An arginine is the odd one out at this site: a long, positively charged side chain on a helix it shares with phenylalanine and tyrosine. It belongs to the YubB ferredoxin-like domain-containing protein, a bacterial protein of which the sequence below may be one domain.

Target sequence: MVPEIITSKIEEWITRVLDVPNSKFGGIAPCPHARKAWFDGNIEVKMWKDFGSFRYDKWEKEVTIYVMDPYISADFLSQMAKNYNKLYPDYLFLEEHPDLVEDVGGFVVNQGELILLIVQERKHLEEARDKLQRTTYYENWTPEMKERIIER

The binder is a nanobody, a single antibody domain that reaches its target mainly through three variable loops, CDR1, CDR2 and CDR3. Residues in both chains are numbered sequentially.

Starting binder sequence: QVQLQESGGGLVQAGGSLRLSCAASGNTSNILETGWYRQAPGKEREFVASIFEGGLTDYADSVKGRFTISRDNAKNTVYLQMNSLKPEDTAVYYCAVLAAGERRSPGEPLYWGQGTQVTVSS

Structure prediction before any mutation:
């Protein structure tokens, strides 16, 4: 079971940072559908157990967020995400870690405390990205951030 | 495809040690993960340990501190060093690998080797 304080921190991140229009993102929210997905029950939160158990997990929701062990390093988590992106070509795995700062034009998007592995289907994400490229959404993104998040 | 050959099983007394080997051959360049699983009579197959490309490892709680997974890239071989063996470790041990791009959805089964028997006497 996921502790309520954890889901409250994720909800706060979604509602106060991710799905809030932001001038550094061309007046668009960093994650403009996150609030609706969260409150519609389309984002599932799970506690990470181990690699073996993960293989039999089912991703029935639009987004699945795994809450990782608090001692996992940013490098370890990034390597996990890289490996799973190769194993599951129809899905995108993104890491969220306090030590992996996500700064766009001086605005920090990070949750800042939790260590998360976020899983969603590539098809839906790529469609959203195509629409955002016709705006100024990506103007303040660094090459490193684009490589880590978009070019996976 | 990838061919897997497990070896190193056998009969050992409780408290003893065994080293299992999983040698991979064929199209091995895309292997991202090698894992060990075991199945005791009348039980479901359970996870034991795994190692990813890049050296990340994980273990089932029941074997942590007693079992060590490692890899020799030159030989395309993954090892499971099993120390402090207990009768409840008795099972057929299976090696399985995952290669890049082979899984289309979560929950798909791993591709398995033939297995090697480990029997721990009391």
């Amino acid at each position: 079971m996921v502790p309520e304080i954890i889901t409250s921190k994720i909800e706060e991140w979604i509602t106060r940072v991710l799905d809030v229009p932001n001038s550094k993102f061309g007046g668009i929210a960093p994650c403009p559908h996150a609030r609706k997905a969260w409150f519609d029950g389309n984002i599932e939160v799970k506690m990470w157990k181990d690699f073996g158990s993960f293989r039999y997990d089912k991703w029935e929701k639009e987004v699945t967020i795994y809450v990782m062990d608090p001692y996992i390093s940013a490098d370890f988590l990034s390597q996990m995400a890289k490996n799973y992106n190769k194993l599951y070509p129809d899905y995108l795995f993104l890491e969220e870690h306090p030590d992996l700062v996500e700064d766009v034009g001086g605005f920090v998007v990070n949750q800042g405390e939790l260590i998360l592995l976020i899983v969603q289907e590539r098809k839906h994400l790529e469609e959203a990205r195509d629409k955002l490229q016709r705006t100024t959404y990506y103007e303040n993104w660094t090459p490193e951030m684009k490589e880590r998040i978009i070019e996976r | 495809q990838v061919q897997l050959q497990e070896s190193g099983g056998g009969l050992v007394q409780a408290g003893g040690s065994l080293r299992l080997s999983c040698a991979a051959s064929g199209n091995t360049s895309n292997i991202l993960e090698t894992g060990w699983y075991r199945q005791a009579p009348g039980k479901e197959r359970e996870f034991v340990a795994s190692i990813f490309e890049g050296g990340l490892t994980d273990y089932a709680d029941s074997v942590k501190g007693r079992f060590t997974i490692s890899r020799d890239n030159a030989k395309n071989t993954v090892y499971l060093q099993m120390n402090s063996l207990k009768p409840e470790d008795t099972a057929v041990y299976y090696c399985a690998v995952l290669a890049a791009g082979e899984r289309r959805s979560p929950g798909e089964p791993l591709y398995w080797g033939q297995g090697t028997q480990v029997t721990v006497s009391s």

The arginine is target Arg55. Around it the helices offer Phe51, Tyr56, Phe76, Met80 and Leu87, while the nearby loops add Asp50, Lys58, Trp59, Tyr88 and Asp90. The surface is therefore greasy and aromatic in places, with charges of both signs at its edges. The structures here are computed, not measured, and so is every verdict on whether a replacement raises, lowers or preserves binding. For the starting design, the model finds no placement on the target that can be trusted.

## Variant 1: Leu32→Thr and Leu110→Ile

With Leu32→Thr and Leu110→Ile in place, the binder is predicted to underperform the parent sequence, which stays as it was. Leu32 lies in CDR1 and Leu110 in CDR3. Neither parent nor variant has a reliable placement, so no contacts can explain the result. Threonine is smaller and more polar than leucine, whereas isoleucine only reshapes a greasy side chain, but the pair was tested together and the loss cannot be assigned.

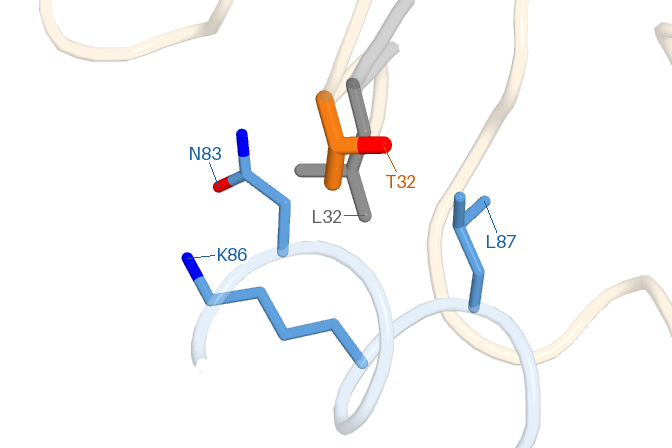
Close-up of Leu32→Thr, with the old side chain in gray, the new one in orange and target residues Asn83, Lys86 and Leu87 in blue. Only one of the repeated predictions is pictured each time, with dashes for its possible hydrogen bonds; the text counts only contacts that most of the models share.

## Variant 2: Phe52→Tyr and Arg103→Ser

What Phe52→Tyr and Arg103→Ser do to binding, by prediction, is weaken it, and the parent sequence is kept. Phe52 is in CDR2 and Arg103 in CDR3. The first replacement adds a hydroxyl to an aromatic ring; the second removes a long positive side chain. The binder's position is still unresolved before and after, so the contacts cannot say which change matters.

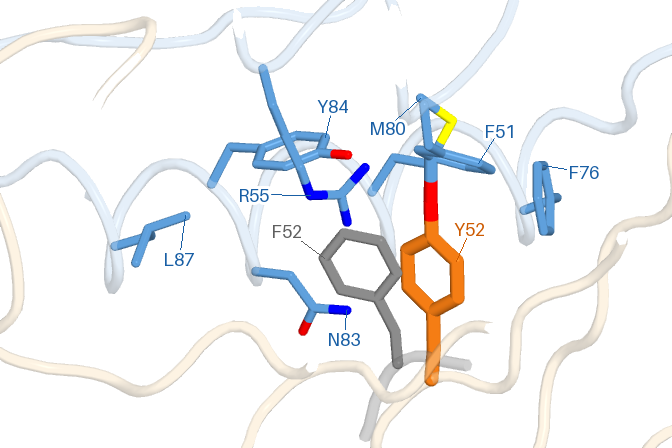
Close-up of Phe52→Tyr, with target residues Phe51, Arg55, Phe76, Met80, Asn83, Tyr84 and Leu87 drawn.

## Variant 3: Phe52→Arg and Asp58→Glu

Introducing Phe52→Arg and Asp58→Glu into the binder is predicted to decrease its affinity for the target, so the parent sequence again stands. Both positions are in CDR2. Arginine swaps an aromatic ring for a charge, while glutamate keeps the charge of aspartate on a longer side chain. With no dependable pose on either side, the cause stays open and the two effects stay entangled.

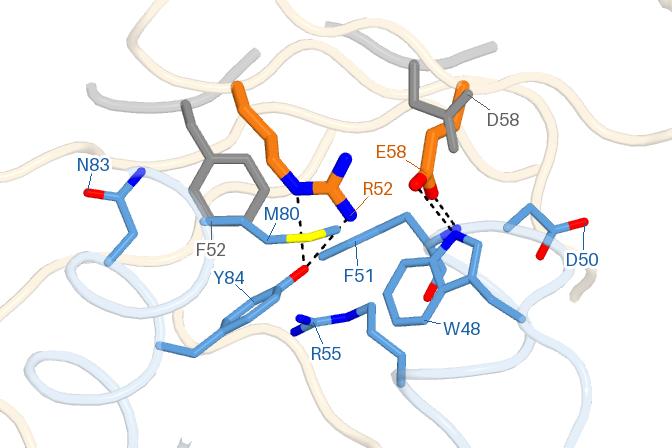
Close-up of Phe52→Arg and Asp58→Glu, with target residues Trp48, Asp50, Phe51, Arg55, Met80, Asn83 and Tyr84 drawn.

## Variant 4: Ala99→Arg and Gly107→Asp

Ala99→Arg and Gly107→Asp are together predicted to be favorable for binding, and both are carried forward. Both sit in CDR3. The binder now has a placement that can be read, but the new side chains do little in it: Arg99 only grazes target Leu87, and Asp107 holds no lasting contact. The contacts therefore leave the gain unexplained, and neither replacement can claim it alone.

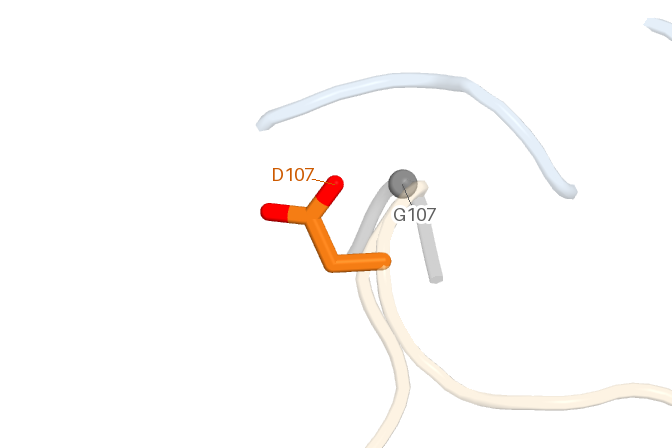
Close-up of Gly107→Asp, with the old binder laid onto the new pose and no target residue close enough to be drawn.

## Variant 5: Gly101→Thr and Pro109→Phe

Were the binder to take on Gly101→Thr and Pro109→Phe, the predicted result would be a large loss of binding; the parent sequence is retained. In the parent, the backbone of Gly101 hydrogen-bonds to the backbone of target Lys86, while Pro109 has no stable partner. In the variant the placement dissolves. Both new side chains are bulkier in CDR3, which may disturb how the loop sits, but the pair does not show which one is responsible.

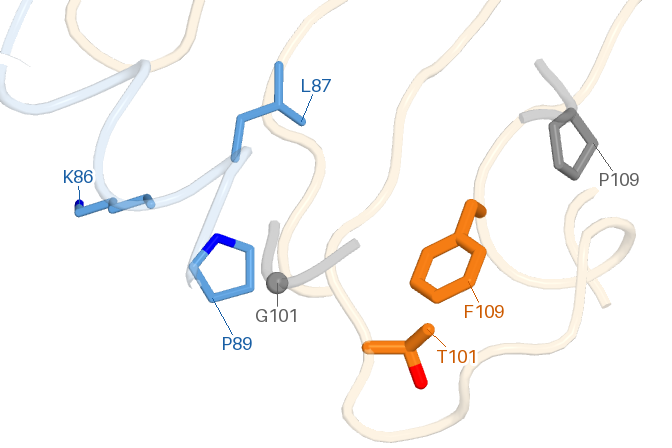
Close-up of Gly101→Thr and Pro109→Phe, with the variant laid onto the earlier design's pose and target residues Lys86, Leu87 and Pro89 drawn.

## Variant 6: Glu102→Arg

With Glu102→Arg in place, the binder is predicted to underperform the parent sequence by a wide margin, and the replacement is dropped. Glu102, in CDR3, touches target Leu87 only lightly, and the variant has no trustworthy pose. So slight a contact cannot account for so large a loss. The reversal from negative to positive charge is a plausible cause, though no more than that.

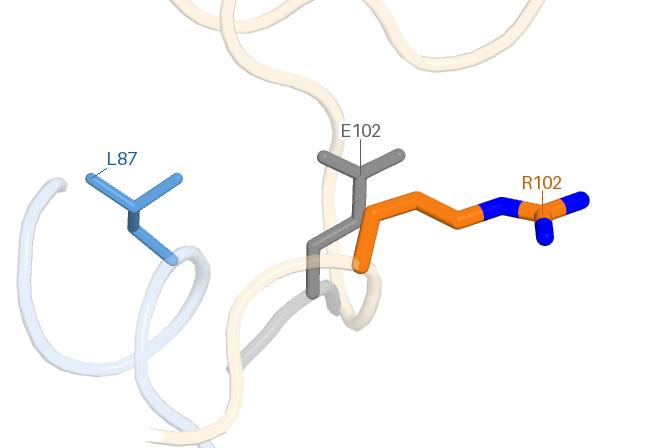
Close-up of Glu102→Arg, with target residue Leu87 drawn.

## Variant 7: Arg104→Lys

What Arg104→Lys does to predicted binding is leave it about as it is, and the parent sequence keeps its arginine. Arg104, in CDR3, brushes target Tyr88; Lys104 makes similarly light contact with Trp59, Tyr88 and Tyr91. Nearby, binder Pro106 gains packing against target Phe54, Arg55 and Tyr88, without a visible benefit. The likely reason for the tie is that both side chains are long and positively charged.

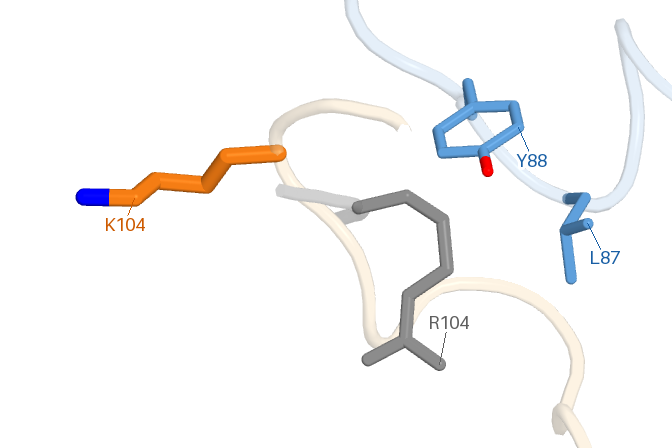
Close-up of Arg104→Lys, with target residues Leu87 and Tyr88 drawn.

## Variant 8: Leu98→Glu

Introducing Leu98→Glu into the binder is predicted to increase its affinity for the target, and the replacement joins the parent sequence. Leu98, in CDR3, packs against target Arg55 and Leu87. Glu98 keeps both contacts and adds a salt bridge to Arg55, while binder Glu33 in CDR1 gives up its own salt bridge to that arginine. The gain probably comes from placing a negative charge beside Arg55 without losing the packing.

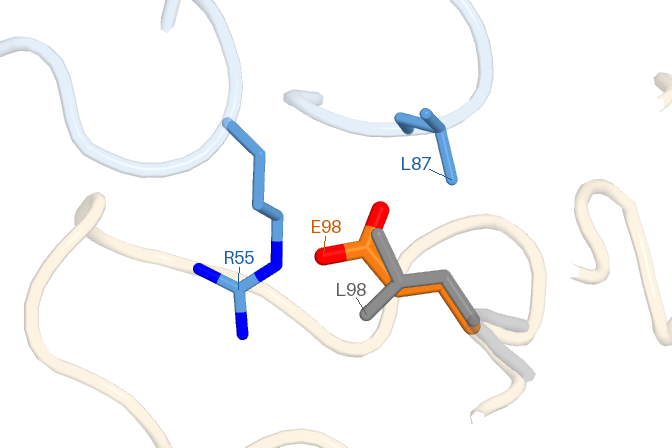
Close-up of Leu98→Glu, with target residues Arg55 and Leu87 drawn.

## Variant 9: Gly54→Asp

Gly54→Asp is predicted to be strongly unfavorable for binding, and the parent sequence is unchanged. Gly54 is in CDR2 and has no lasting contact with the target, yet the variant loses its defined placement. No lost contact explains this. Glycine gives a backbone unusual freedom, so a side chain here may alter the loop's shape.

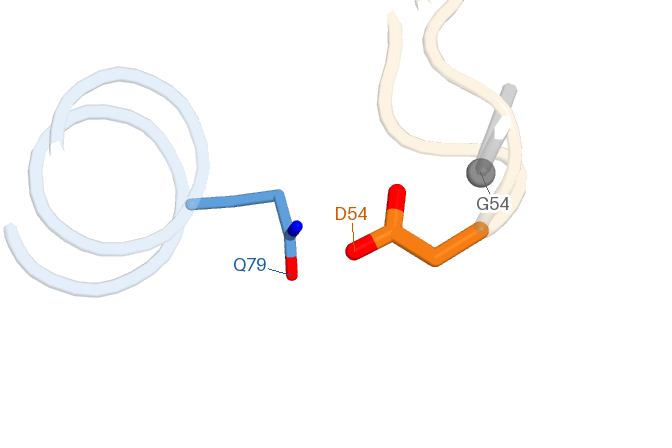
Close-up of Gly54→Asp, with target residue Gln79 drawn.

## Variant 10: Pro109→Glu

Were the binder to take on Pro109→Glu, the predicted result would be a loss of binding, so proline stays. Pro109, in CDR3, lightly touches target Arg55; Glu109 holds no lasting contact at all. A negative charge near an arginine might look attractive, but here it forms no salt bridge. The lost touch is small, and the contacts only partly explain the decline.

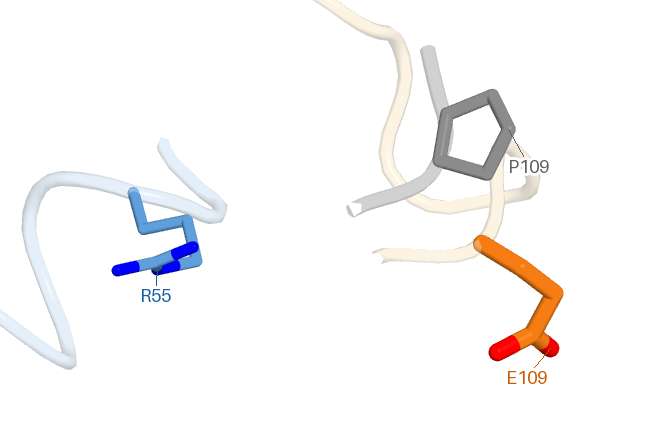
Close-up of Pro109→Glu, with target residue Arg55 drawn.

## Variant 11: Leu110→Asp

With Leu110→Asp in place, the binder is predicted to fall far below the parent sequence, which is kept. Leu110, at the end of CDR3, makes slight contact with target Arg55, and the variant has no pose to rely on. Aspartate is smaller and charged, so the loss of a greasy side chain is the probable problem.

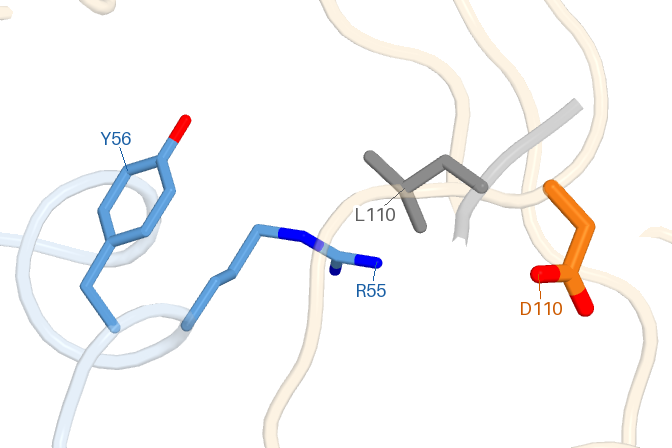
Close-up of Leu110→Asp, with target residues Arg55 and Tyr56 drawn.

## Variant 12: Thr57→Leu and Asp107→Arg

What Thr57→Leu and Asp107→Arg do to predicted binding is weaken it severely, and neither is carried forward. In CDR2, residue 57 grazes target Phe51 and Phe76 both before and after. In CDR3, Asp107 forms a salt bridge with target Lys58, whereas Arg107 packs against that lysine with a matching charge. Binder Pro106 gains packing on Trp59, but binder Leu56 loses its packing on Phe51. Like charges at Lys58 probably contribute, though the pair does not isolate them.

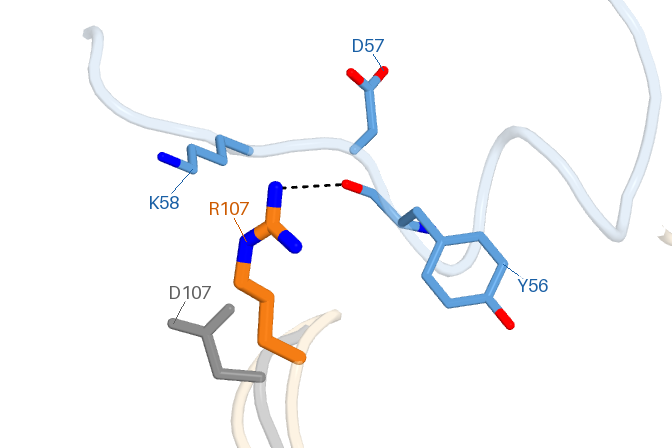
Close-up of Asp107→Arg, with target residues Tyr56, Asp57 and Lys58 drawn.

## Variant 13: Glu108→Asp

Introducing Glu108→Asp into the binder is predicted to increase its affinity for the target, and the replacement is carried forward. Residue 108, in CDR3, hydrogen-bonds to target Arg55 through its own backbone, before and after. The one new contact is elsewhere: binder Phe47, in the framework, now packs on target Phe51. Why a shorter acidic side chain should help is not clear from these contacts.

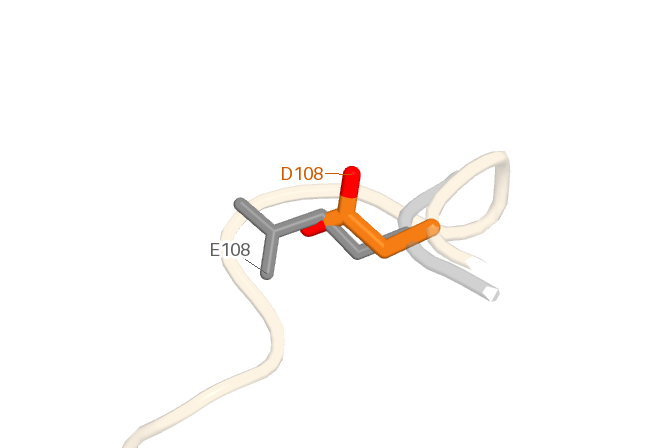
Close-up of Glu108→Asp, with no target residue close enough to be drawn.

## Variant 14: Gly101→Glu

Gly101→Glu is predicted to be strongly unfavorable for binding, and glycine remains in the parent sequence. The backbone of Gly101 now hydrogen-bonds to the backbone of target Leu87, and the variant has no settled placement. The added bulk and charge may be incompatible with the loop lying this close to the target.

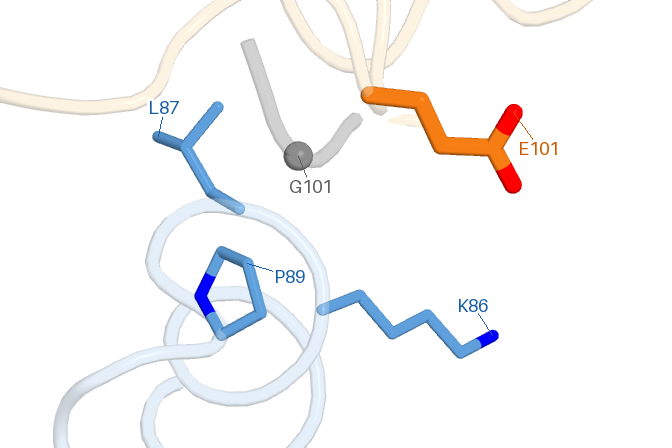
Close-up of Gly101→Glu, with target residues Lys86, Leu87 and Pro89 drawn.

## Variant 15: Leu56→Phe

Were the binder to take on Leu56→Phe, the predicted result would be a large loss of binding, and the parent sequence is kept. Leu56, in CDR2, packs among target Phe51, Phe76, Gln79 and Met80; with phenylalanine, no reliable pose remains. Both side chains are greasy, so size or shape is the likelier obstacle.

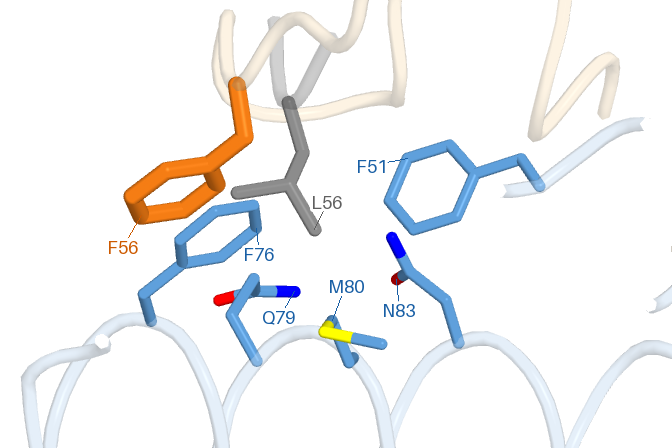
Close-up of Leu56→Phe, with target residues Phe51, Phe76, Gln79, Met80 and Asn83 drawn.

## The best design

The overall best is the parent sequence as it stands after Glu108→Asp. It also carries Leu98→Glu, Ala99→Arg and Gly107→Asp, has a confidently modelled interface, and is predicted to bind far better than the starting design.

Final binder sequence: QVQLQESGGGLVQAGGSLRLSCAASGNTSNILETGWYRQAPGKEREFVASIFEGGLTDYADSVKGRFTISRDNAKNTVYLQMNSLKPEDTAVYYCAVERAGERRSPDDPLYWGQGTQVTVSS

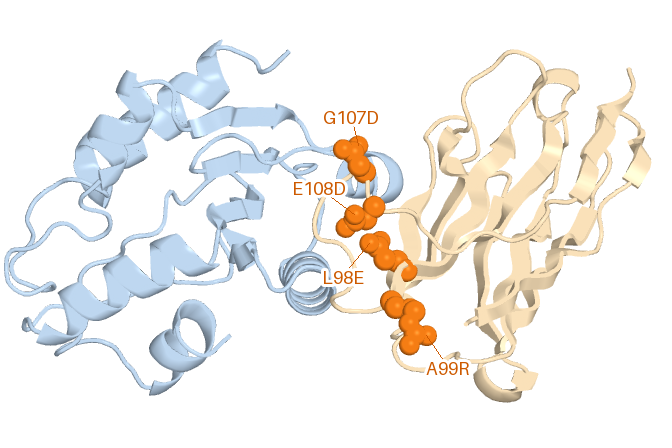
The whole final complex, with the target in pale blue, the binder in pale orange and the side chains that differ from the start as orange spheres.

## What this target wants from a binder

The predictions favor a negative charge facing target Arg55. Binder Glu98 supplies it, with a salt bridge, a hydrogen bond to Tyr88 and packing on Leu87. Acid is not welcome everywhere nearby, however: glutamate at 109 and aspartate at 110 both lose, so proline and leucine are the safer choices there.

CDR2 calls for greasy side chains that fit. Leu56 fills the patch formed by Phe51, Phe76, Gln79 and Met80, and phenylalanine is disfavored. Phe52 packs on Phe51, Asn83, Tyr84 and Leu87, while Asp58 hydrogen-bonds to the backbone of Phe51. Keeping both is sensible, but their replacements were tested only in combination.

In CDR3, Gly101 is best left alone: its backbone pairs with that of Leu87, and both variants that replace it lose heavily, one of them alongside a second change. Position 104 suits a long positive side chain, and Arg104 finally forms a salt bridge with Asp90. Arg103 reaches the backbone of Arg55 and Asp57 and packs on Trp59 and Tyr88, though its value was never isolated.

The predictions also advise against arginine at 102, a side chain at Gly54 and, less certainly, a positive charge at 107 near Lys58. Asp108 is preferred to glutamate for reasons the contacts leave open, and Arg99 and Asp107 have no listed contact in the final interface despite arriving with a gain.